Side-chain replacements in a nanobody against a DUF448 domain-containing protein

The target was a DUF448 domain-containing protein from Solirubrobacterales: MVVVARSPIRTCVGCRSTHPQNQLVRLAAHEGHVVPDPARALPGRGAYVCGAACLEQAVKRRALPRAFRQKVAIPVDLVESIG

The starting nanobody, numbered sequentially along its chain, was: QVQLQESGGGLVQPGGSLRLSCAASGFTFSKPAMYWVRQAPEKGLEWVSTILGSGRSIYYKDSVKGRFTVSRDNAKNTLYLQMNSLKPEDAAQYYCARETNSYPYEIYRGQGTQVTVSS

Backbone model:
């Protein structure tokens, strides 16, 4: 039996490149704040970044409110917390 | 190598309290976000709480908000979960966790500590 392990393809909201989901950090919106969600346990829409540098790019581009379709607050220590 | 060791679980009556600890080694503890997750029998892994590296940004699952308090002591490389007003639905194996910092991005978690709430 062949087991096909699959990771959905996601777009990094920082650099706009596509990657398998397990090559990206998942972010979720929780109570209006962007939080890392590595266990994929938080409900709702996810946003994905390659890592800290792409998260910084996404913040500069204001890509996160667009990705979450709502206003979100970015914790000041979020970038350093994902790396 | 990354190591996480949970402790402090046990048996309590409804309404009781427990304080869980997670001793961490093998990485710069103060940088990554840390997580508490739990798993009850025949259920998937459930997120409980998140605390970011500085300890300033803290988030809880709605059902535990006001009852559970997460904290970190970055000088002692230790994550804590104070659980008050425990309910039968809180019974689970509790794990501390962090995300790997390189491909593949997954979570590290310890062996867990069991919390049992008897009626």
């Amino acid at each position: 039996m062949v087991v096909v392990a699959r990771s959905p393809i996601r777009t990094c909201v920082g650099c706009r490149s596509t990657h398998p989901q397990n090559q990206l950090v998942r972010l979720a919106a929780h109570e209006g704040h962007v939080v890392p969600d590595p266990a994929r346990a938080l409900p709702g829409r996810g946003a994905y970044v390659c890592g800290a540098a792409c998260l910084e790019q996404a913040v500069k581009r204001r890509a996160l409110p667009r990705a979450f379709r709502q206003k979100v607050a970015i914790p000041v220590d979020l970038v350093e917390s994902i790396g | 190598q990354v190591q996480l060791q949970e402790s402090g679980g046990g048996l309590v009556q409804p309404g009781g309290s427990l304080r869980l600890s997670c001793a961490a080694s093998g990485f710069t503890f103060s940088k990554p976000a840390m997580y508490w997750v739990r798993q009850a029998p025949e259920k998937g892994l459930e997120w409980v709480s998140t605390i970011l590296g500085s300890g300033r940004s803290i988030y809880y699952k709605d059902s535990v908000k006001g009852r559970f308090t997460v904290s970190r002591d970055n000088a002692k490389n230790t994550l804590y979960l104070q659980m008050n007003s425990l309910k039968p639905e809180d019974a689970a194996q509790y794990y501390c966790a962090r995300e790997t910092n390189s491909y593949p991005y997954e979570i590290y978690r310890g062996q867990g500590t069991q919390v049992t709430v008897s009626s």

All structures and outcomes below reflect how a structure prediction model viewed the interface, and none was measured in a laboratory.

Gly53Ser, in the binder's CDR2, gave a large predicted gain over the starting design. Glycine had offered only a backbone hydrogen bond to target Ser81. Serine kept that bond, rested against target Glu80 and Ser81, and hydrogen-bonded to both, suggesting that a small hydroxyl side chain suited this polar helix surface. The variant became the reference, the design against which the next was judged.

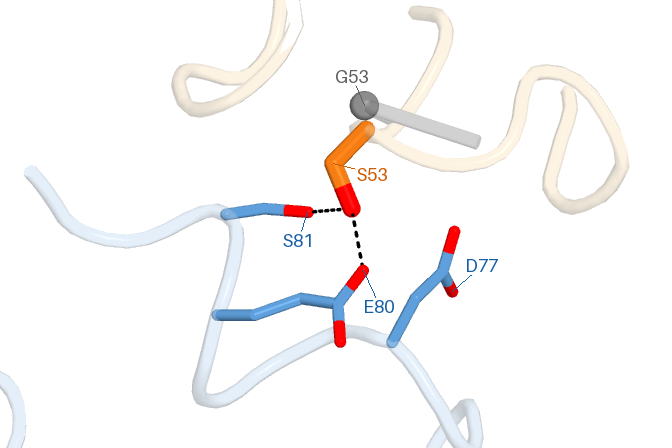
Gly53Ser beside target Asp77, Glu80 and Ser81, with the old residue in gray, the new one in orange and the target's residues in blue. Only one of the repeated predictions is pictured each time, with dashes for its possible hydrogen bonds; the description keeps to bonds found in a majority of the models.

Leu52Tyr, also in CDR2, was strongly disfavored by the calculation. Leucine had nestled among target Pro36, Pro75, Asp77, Leu78 and Ser81, whereas the tyrosine variant could not be placed reliably. The aromatic ring may have been too large for this partly nonpolar site, and Leu52 stayed.

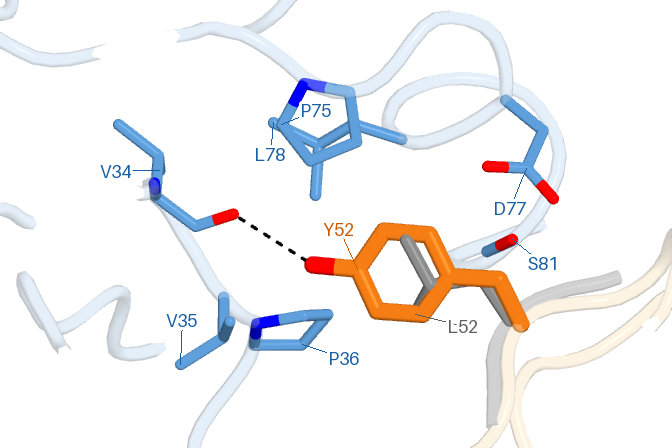
Leu52Tyr among target Pro36, Pro75, Asp77, Leu78 and Ser81.

Pro32Ser/Ile107Leu, in CDR1 and CDR3, outperformed the reference in silico. Binder residue 32 only grazed target Ser81 in either form, while the contact at 107 moved from target Ala39 to Pro38. Binder Lys31 also came against target Glu80. A more flexible CDR1 or a better-fitting aliphatic side chain could have helped, but their effects were not separated. Both replacements were carried forward.

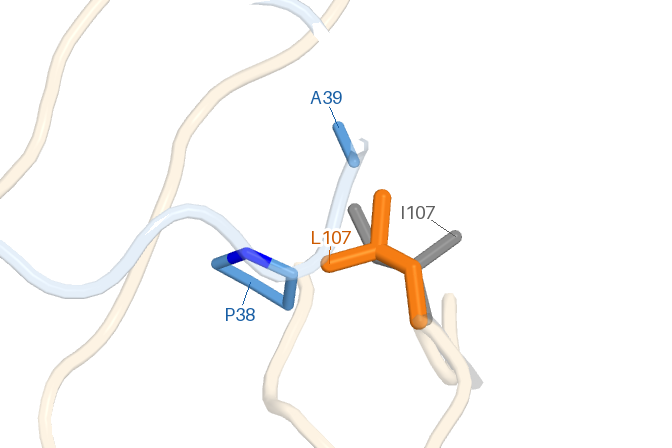
Ile107Leu beside target Pro38 and Ala39.

With Tyr35Asn/Tyr103Asn/Pro104Tyr, spanning CDR1 and CDR3, predicted binding was much weaker. Binder Asn35 still met target Pro38, but Asn103 only brushed target Gln23, where tyrosine had lain against Asn22 and Gln23. Binder Tyr104 reached both of these, whereas proline had met only Asn22. Lost aromatic surface at 35 or 103, or an altered loop shape, may have been responsible. None of the three was kept.

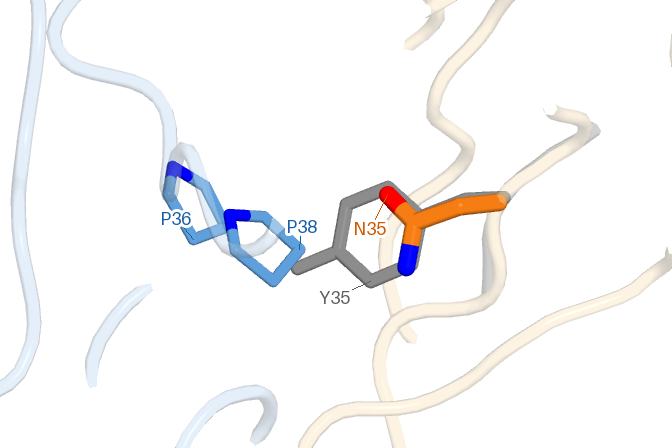
Tyr35Asn beside target Pro36 and Pro38.

Leu52Lys produced a large predicted loss and was set aside. The model found no dependable binding arrangement, so new contacts could not be assigned. A charged amine was probably hard to accommodate where the CDR2 leucine had sat among target Pro36, Pro75 and Leu78.

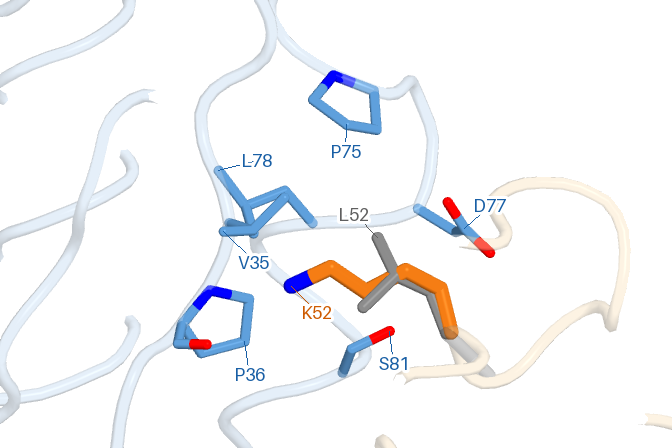
Leu52Lys, laid onto the earlier design's pose, near target Pro36, Pro75, Asp77 and Leu78.

Leu107Gln, in CDR3, underperformed the reference in silico by a wide margin. Leucine had leaned on target Pro38, but glutamine found no consistent partner. Binder Tyr103 and Tyr105 also lost contact with target Gln23, and Tyr105 lost its backbone hydrogen bond with target Asn22. New contacts with target Ile82 and Ala39 did not compensate. Leu107 was retained, its nonpolar side chain apparently helping to seat the loop.

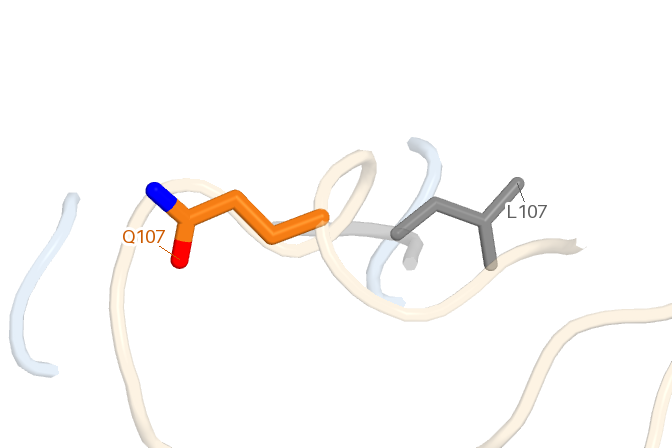
Leu107Gln, with the old binder laid onto the new pose.

Ser57Leu/Tyr59Val/Tyr103Pro, in CDR2 and CDR3, was favored by the calculation and became the reference. Binder residue 57 exchanged a hydrogen bond to target Asp77 for contact with His33 and Pro75. Val59 kept the tyrosine's contact with target His30 but gave up Val35 and His33, including a hydrogen bond to the latter. Pro103 held target Gln23 but not Asn22. In the binder framework, Trp47 shifted from target His30 to Ala39, and Asp62 no longer lay near target Glu31, possibly easing repulsion between the acids. This variant alone could not apportion the gain.

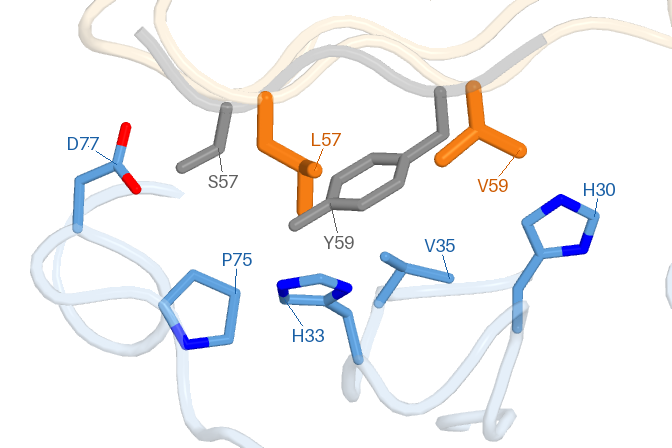
Tyr59Val and Ser57Leu with target His30, His33, Val35, Pro75 and Asp77.

Leu57Ser left predicted binding essentially unchanged. The serine touched target Pro75 but lacked leucine's contact with His33, while binder Val59 picked up target Val35. Leucine at this CDR2 position therefore seemed to account for little of the preceding gain, although it remained in the reference.

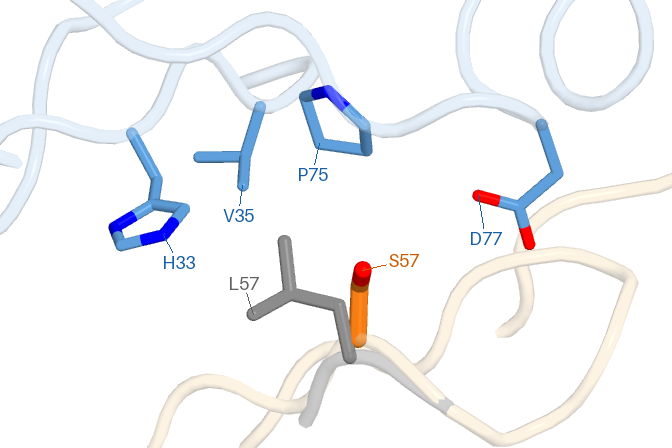
Leu57Ser near target His33, Val35, Pro75 and Asp77.

Val59Tyr brought a predicted loss, so valine stayed. Tyrosine spread across target His30, His33 and Val35, where valine had met only His30, but binder Trp47 lost its contact with target Ala39. This single reversion supported a contribution from Val59. The smaller side chain may have let the neighboring framework settle better, despite touching less of the target itself.

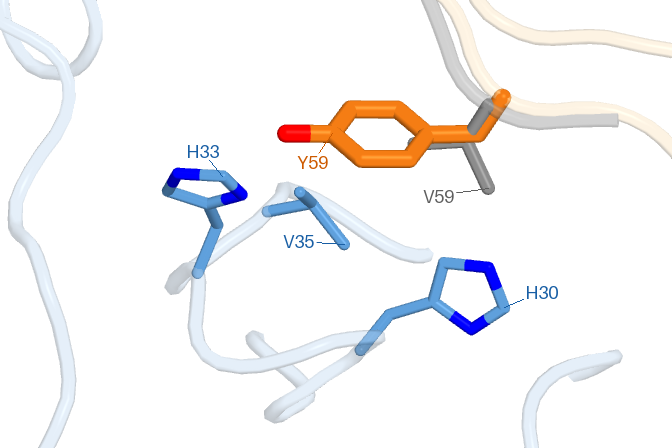
Val59Tyr beside target His30, His33 and Val35.

For Leu57Ile/Pro104Gln/Tyr105Phe, in CDR2 and CDR3, predicted binding was weaker. Binder Ile57 preserved the contacts with target His33 and Pro75, and Gln104 hydrogen-bonded to target Asn22, which proline had only skimmed. Phe105 kept the tyrosine's other contacts but, lacking a hydroxyl, lost the hydrogen bond to the backbone of target Cys50. Binder Pro103 also left target Gln23. The missing hydroxyl and a less constrained loop were both plausible causes, and the variant was dropped.

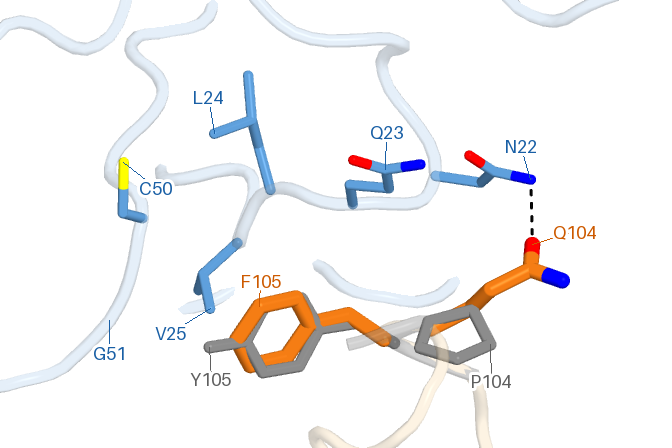
Tyr105Phe and Pro104Gln with target Asn22, Gln23, Leu24, Val25 and Cys50.

Lys31Asn/Thr50Tyr, in CDR1 and CDR2, fell far below the reference in silico. Binder Asn31 scarcely reached target Glu80, against which lysine had rested. Thr50 had hardly touched target Pro36, whereas tyrosine contacted Val35, Pro36 and Leu42 and hydrogen-bonded to the Pro36 backbone. However, binder Ser53 lost its hydrogen bond to target Glu80, and binder Trp47 left target Ala39. The added bulk may have displaced its neighbors, though removing the lysine could also have mattered. Neither replacement was kept.

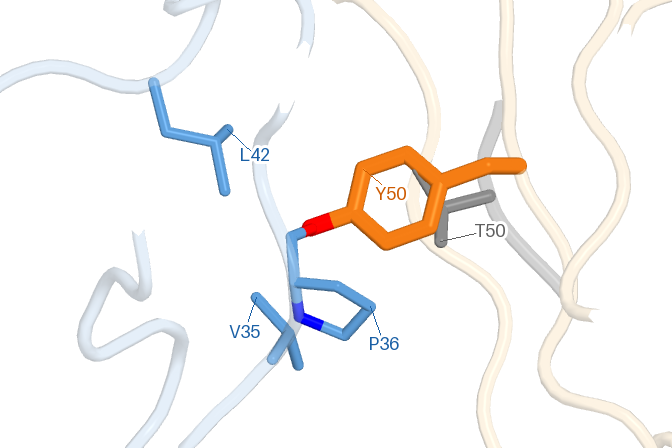
Thr50Tyr beside target Val35, Pro36 and Leu42.

Ser32Gly/Ser53Gly/Leu107Val, with a replacement in each CDR, gave a large predicted loss and was discarded. Binder residue 32 remained peripheral. Gly53 retained only the backbone hydrogen bond to target Ser81, giving up serine's other interactions with Asp77, Glu80 and Ser81. The shorter Val107 reached target Pro38 but not Ala39, both of which leucine touched in this reference. Binder Asp62 again approached the like-charged target Glu31. The result agreed with the earlier benefit of Ser53, without excluding costs from the other replacements.

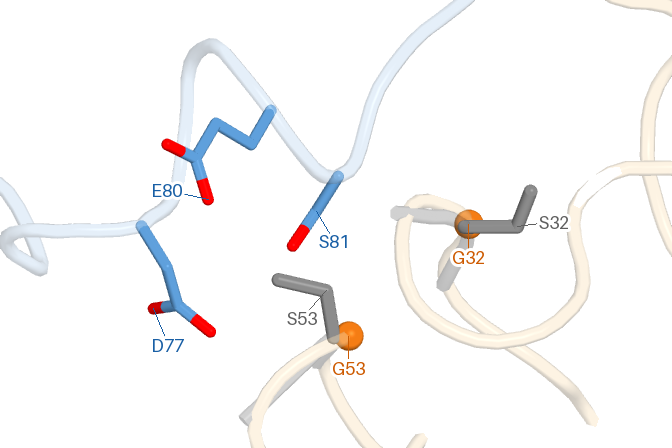
Ser53Gly and Ser32Gly near target Asp77, Glu80 and Ser81.

Leu57Ser/Val59Tyr/Glu99Leu was disfavored by the calculation and was not adopted. The CDR2 reversions restored hydrogen bonds to target Asp77 and His33, but binder Trp47 returned from target Ala39 to His30, and binder Asp62 drew near target Glu31. In CDR3, Leu99 added target Val25 and Ile82 to glutamate's contact with Pro38. The outcome resembled that of Val59Tyr alone, leaving the effect of Leu99 unresolved.

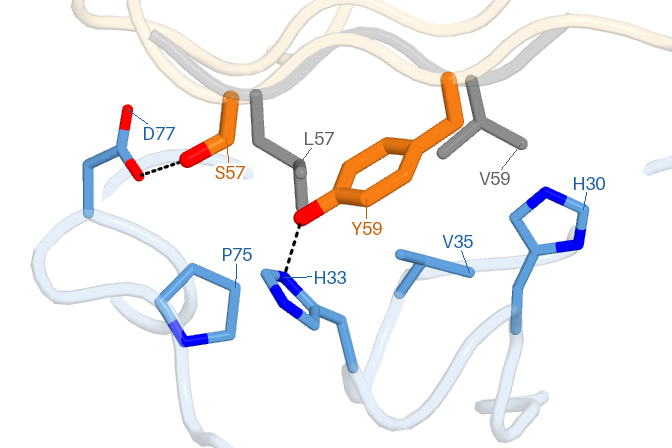
Val59Tyr and Leu57Ser with target His30, His33, Val35, Pro75 and Asp77.

Pro103Thr/Leu107Gly, both in CDR3, made predicted binding much weaker. Proline had met target Gln23 and leucine had covered Pro38 and Ala39, but neither new residue held a stable contact. Binder Tyr105 again lost target Gln23 and its backbone pairing with Asn22. The resemblance to Leu107Gln pointed to the loss of a nonpolar support, although Thr103 may have contributed. The reference was unchanged.

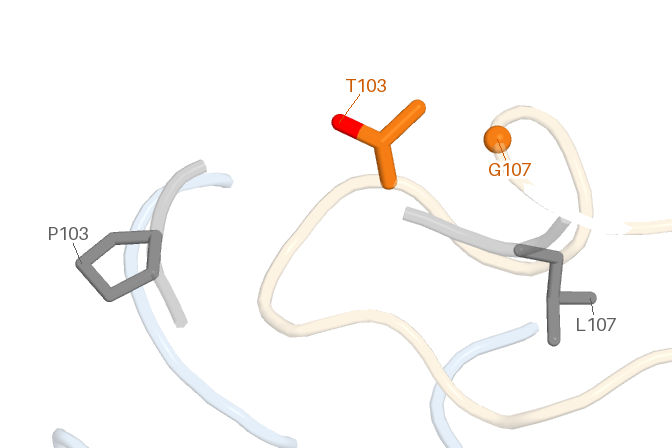
Pro103Thr and Leu107Gly, with the old binder laid onto the new pose.

Ser32Leu/Tyr35Arg/Tyr105Arg, in CDR1 and CDR3, greatly underperformed in silico and was not carried forward. Binder Leu32, like serine, made only glancing contact. Arg35 stayed against target Pro38 and added a hydrogen bond to the Pro36 backbone, while Arg105 preserved the hydrogen bonds to target Asn22 and Cys50. Binder Lys31 gained a salt bridge with target Glu80, but Leu107 lost target Pro38 and Ala39, and Trp47 also left Ala39. Flexible, charged side chains may have been poor substitutes for aromatic rings on these largely nonpolar surfaces.

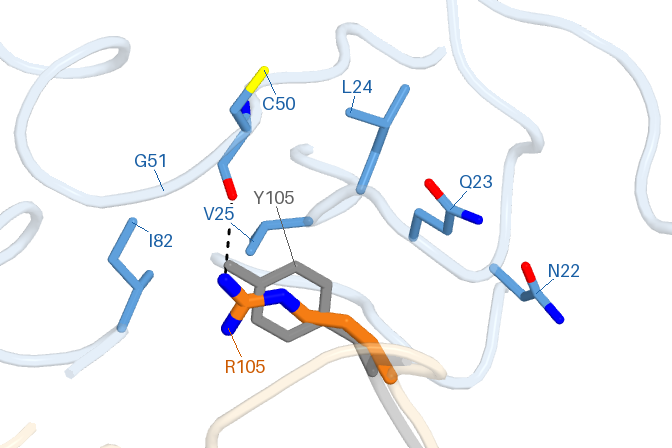
Tyr105Arg among target Asn22, Gln23, Leu24, Val25 and Cys50.

Tyr35Arg alone also caused a large predicted loss. The CDR1 residue traded its contact with target Pro38 for a salt bridge with Asp37. Binder Leu107 lost target Pro38 as well, and binder Tyr105 no longer rested against target Cys50. The new charge pair apparently could not repay the disrupted packing around the proline, and Tyr35 was retained.

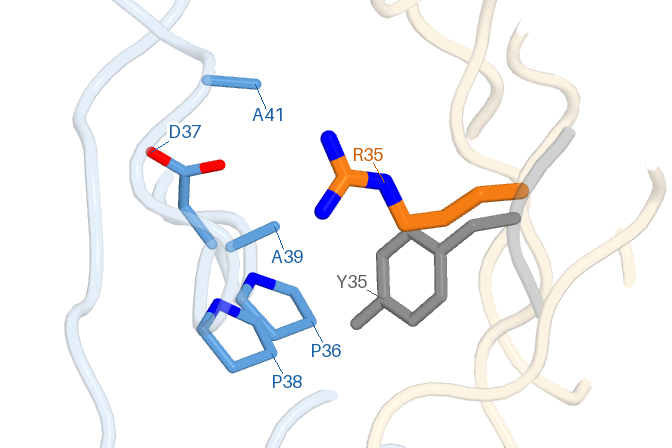
Tyr35Arg near target Pro36, Asp37, Pro38, Ala39 and Ala41.

The best design overall carried Pro32Ser/Gly53Ser/Ser57Leu/Tyr59Val/Tyr103Pro/Ile107Leu, with a confidently modelled interface and much stronger predicted binding than the start. Its sequence was: QVQLQESGGGLVQPGGSLRLSCAASGFTFSKSAMYWVRQAPEKGLEWVSTILSSGRLIVYKDSVKGRFTVSRDNAKNTLYLQMNSLKPEDAAQYYCARETNSPPYELYRGQGTQVTVSS

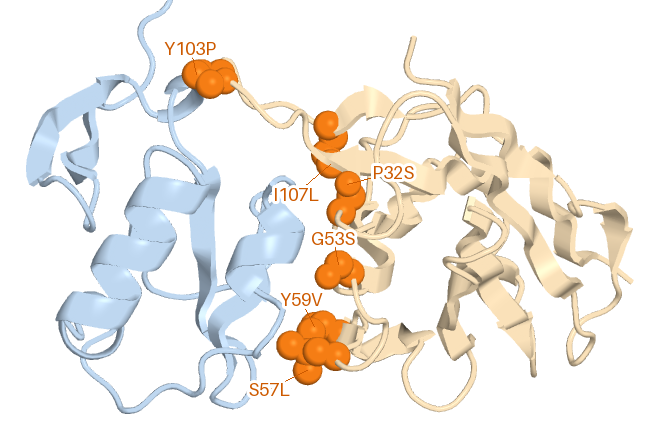
The final complex, with the target in pale blue, the binder in pale orange and side chains that differ from the start as orange spheres.

Taken together, the predictions favored a binder with aliphatic Leu52 among target Pro36, Pro75 and Leu78, and small, polar Ser53 bonded to target Glu80 and Ser81. Binder Ala33 and Ser54 also hydrogen-bonded to this region but were never varied. Around target Pro38 and Ala39, the preference was for aromatic Tyr35 and nonpolar Leu107. Binder Tyr105 spanned target Asn22 to Val25 and bonded to the Cys50 backbone, although it was replaced only in combinations. Compact valine was preferred to tyrosine at binder position 59, while 57 accepted leucine or serine. The calculations argued against an aromatic or charged residue at 52, glycine at 53, arginine at 35 and a polar side chain at 107. Less directly, they also disfavored a shorter side chain at 107 and added bulk at 50.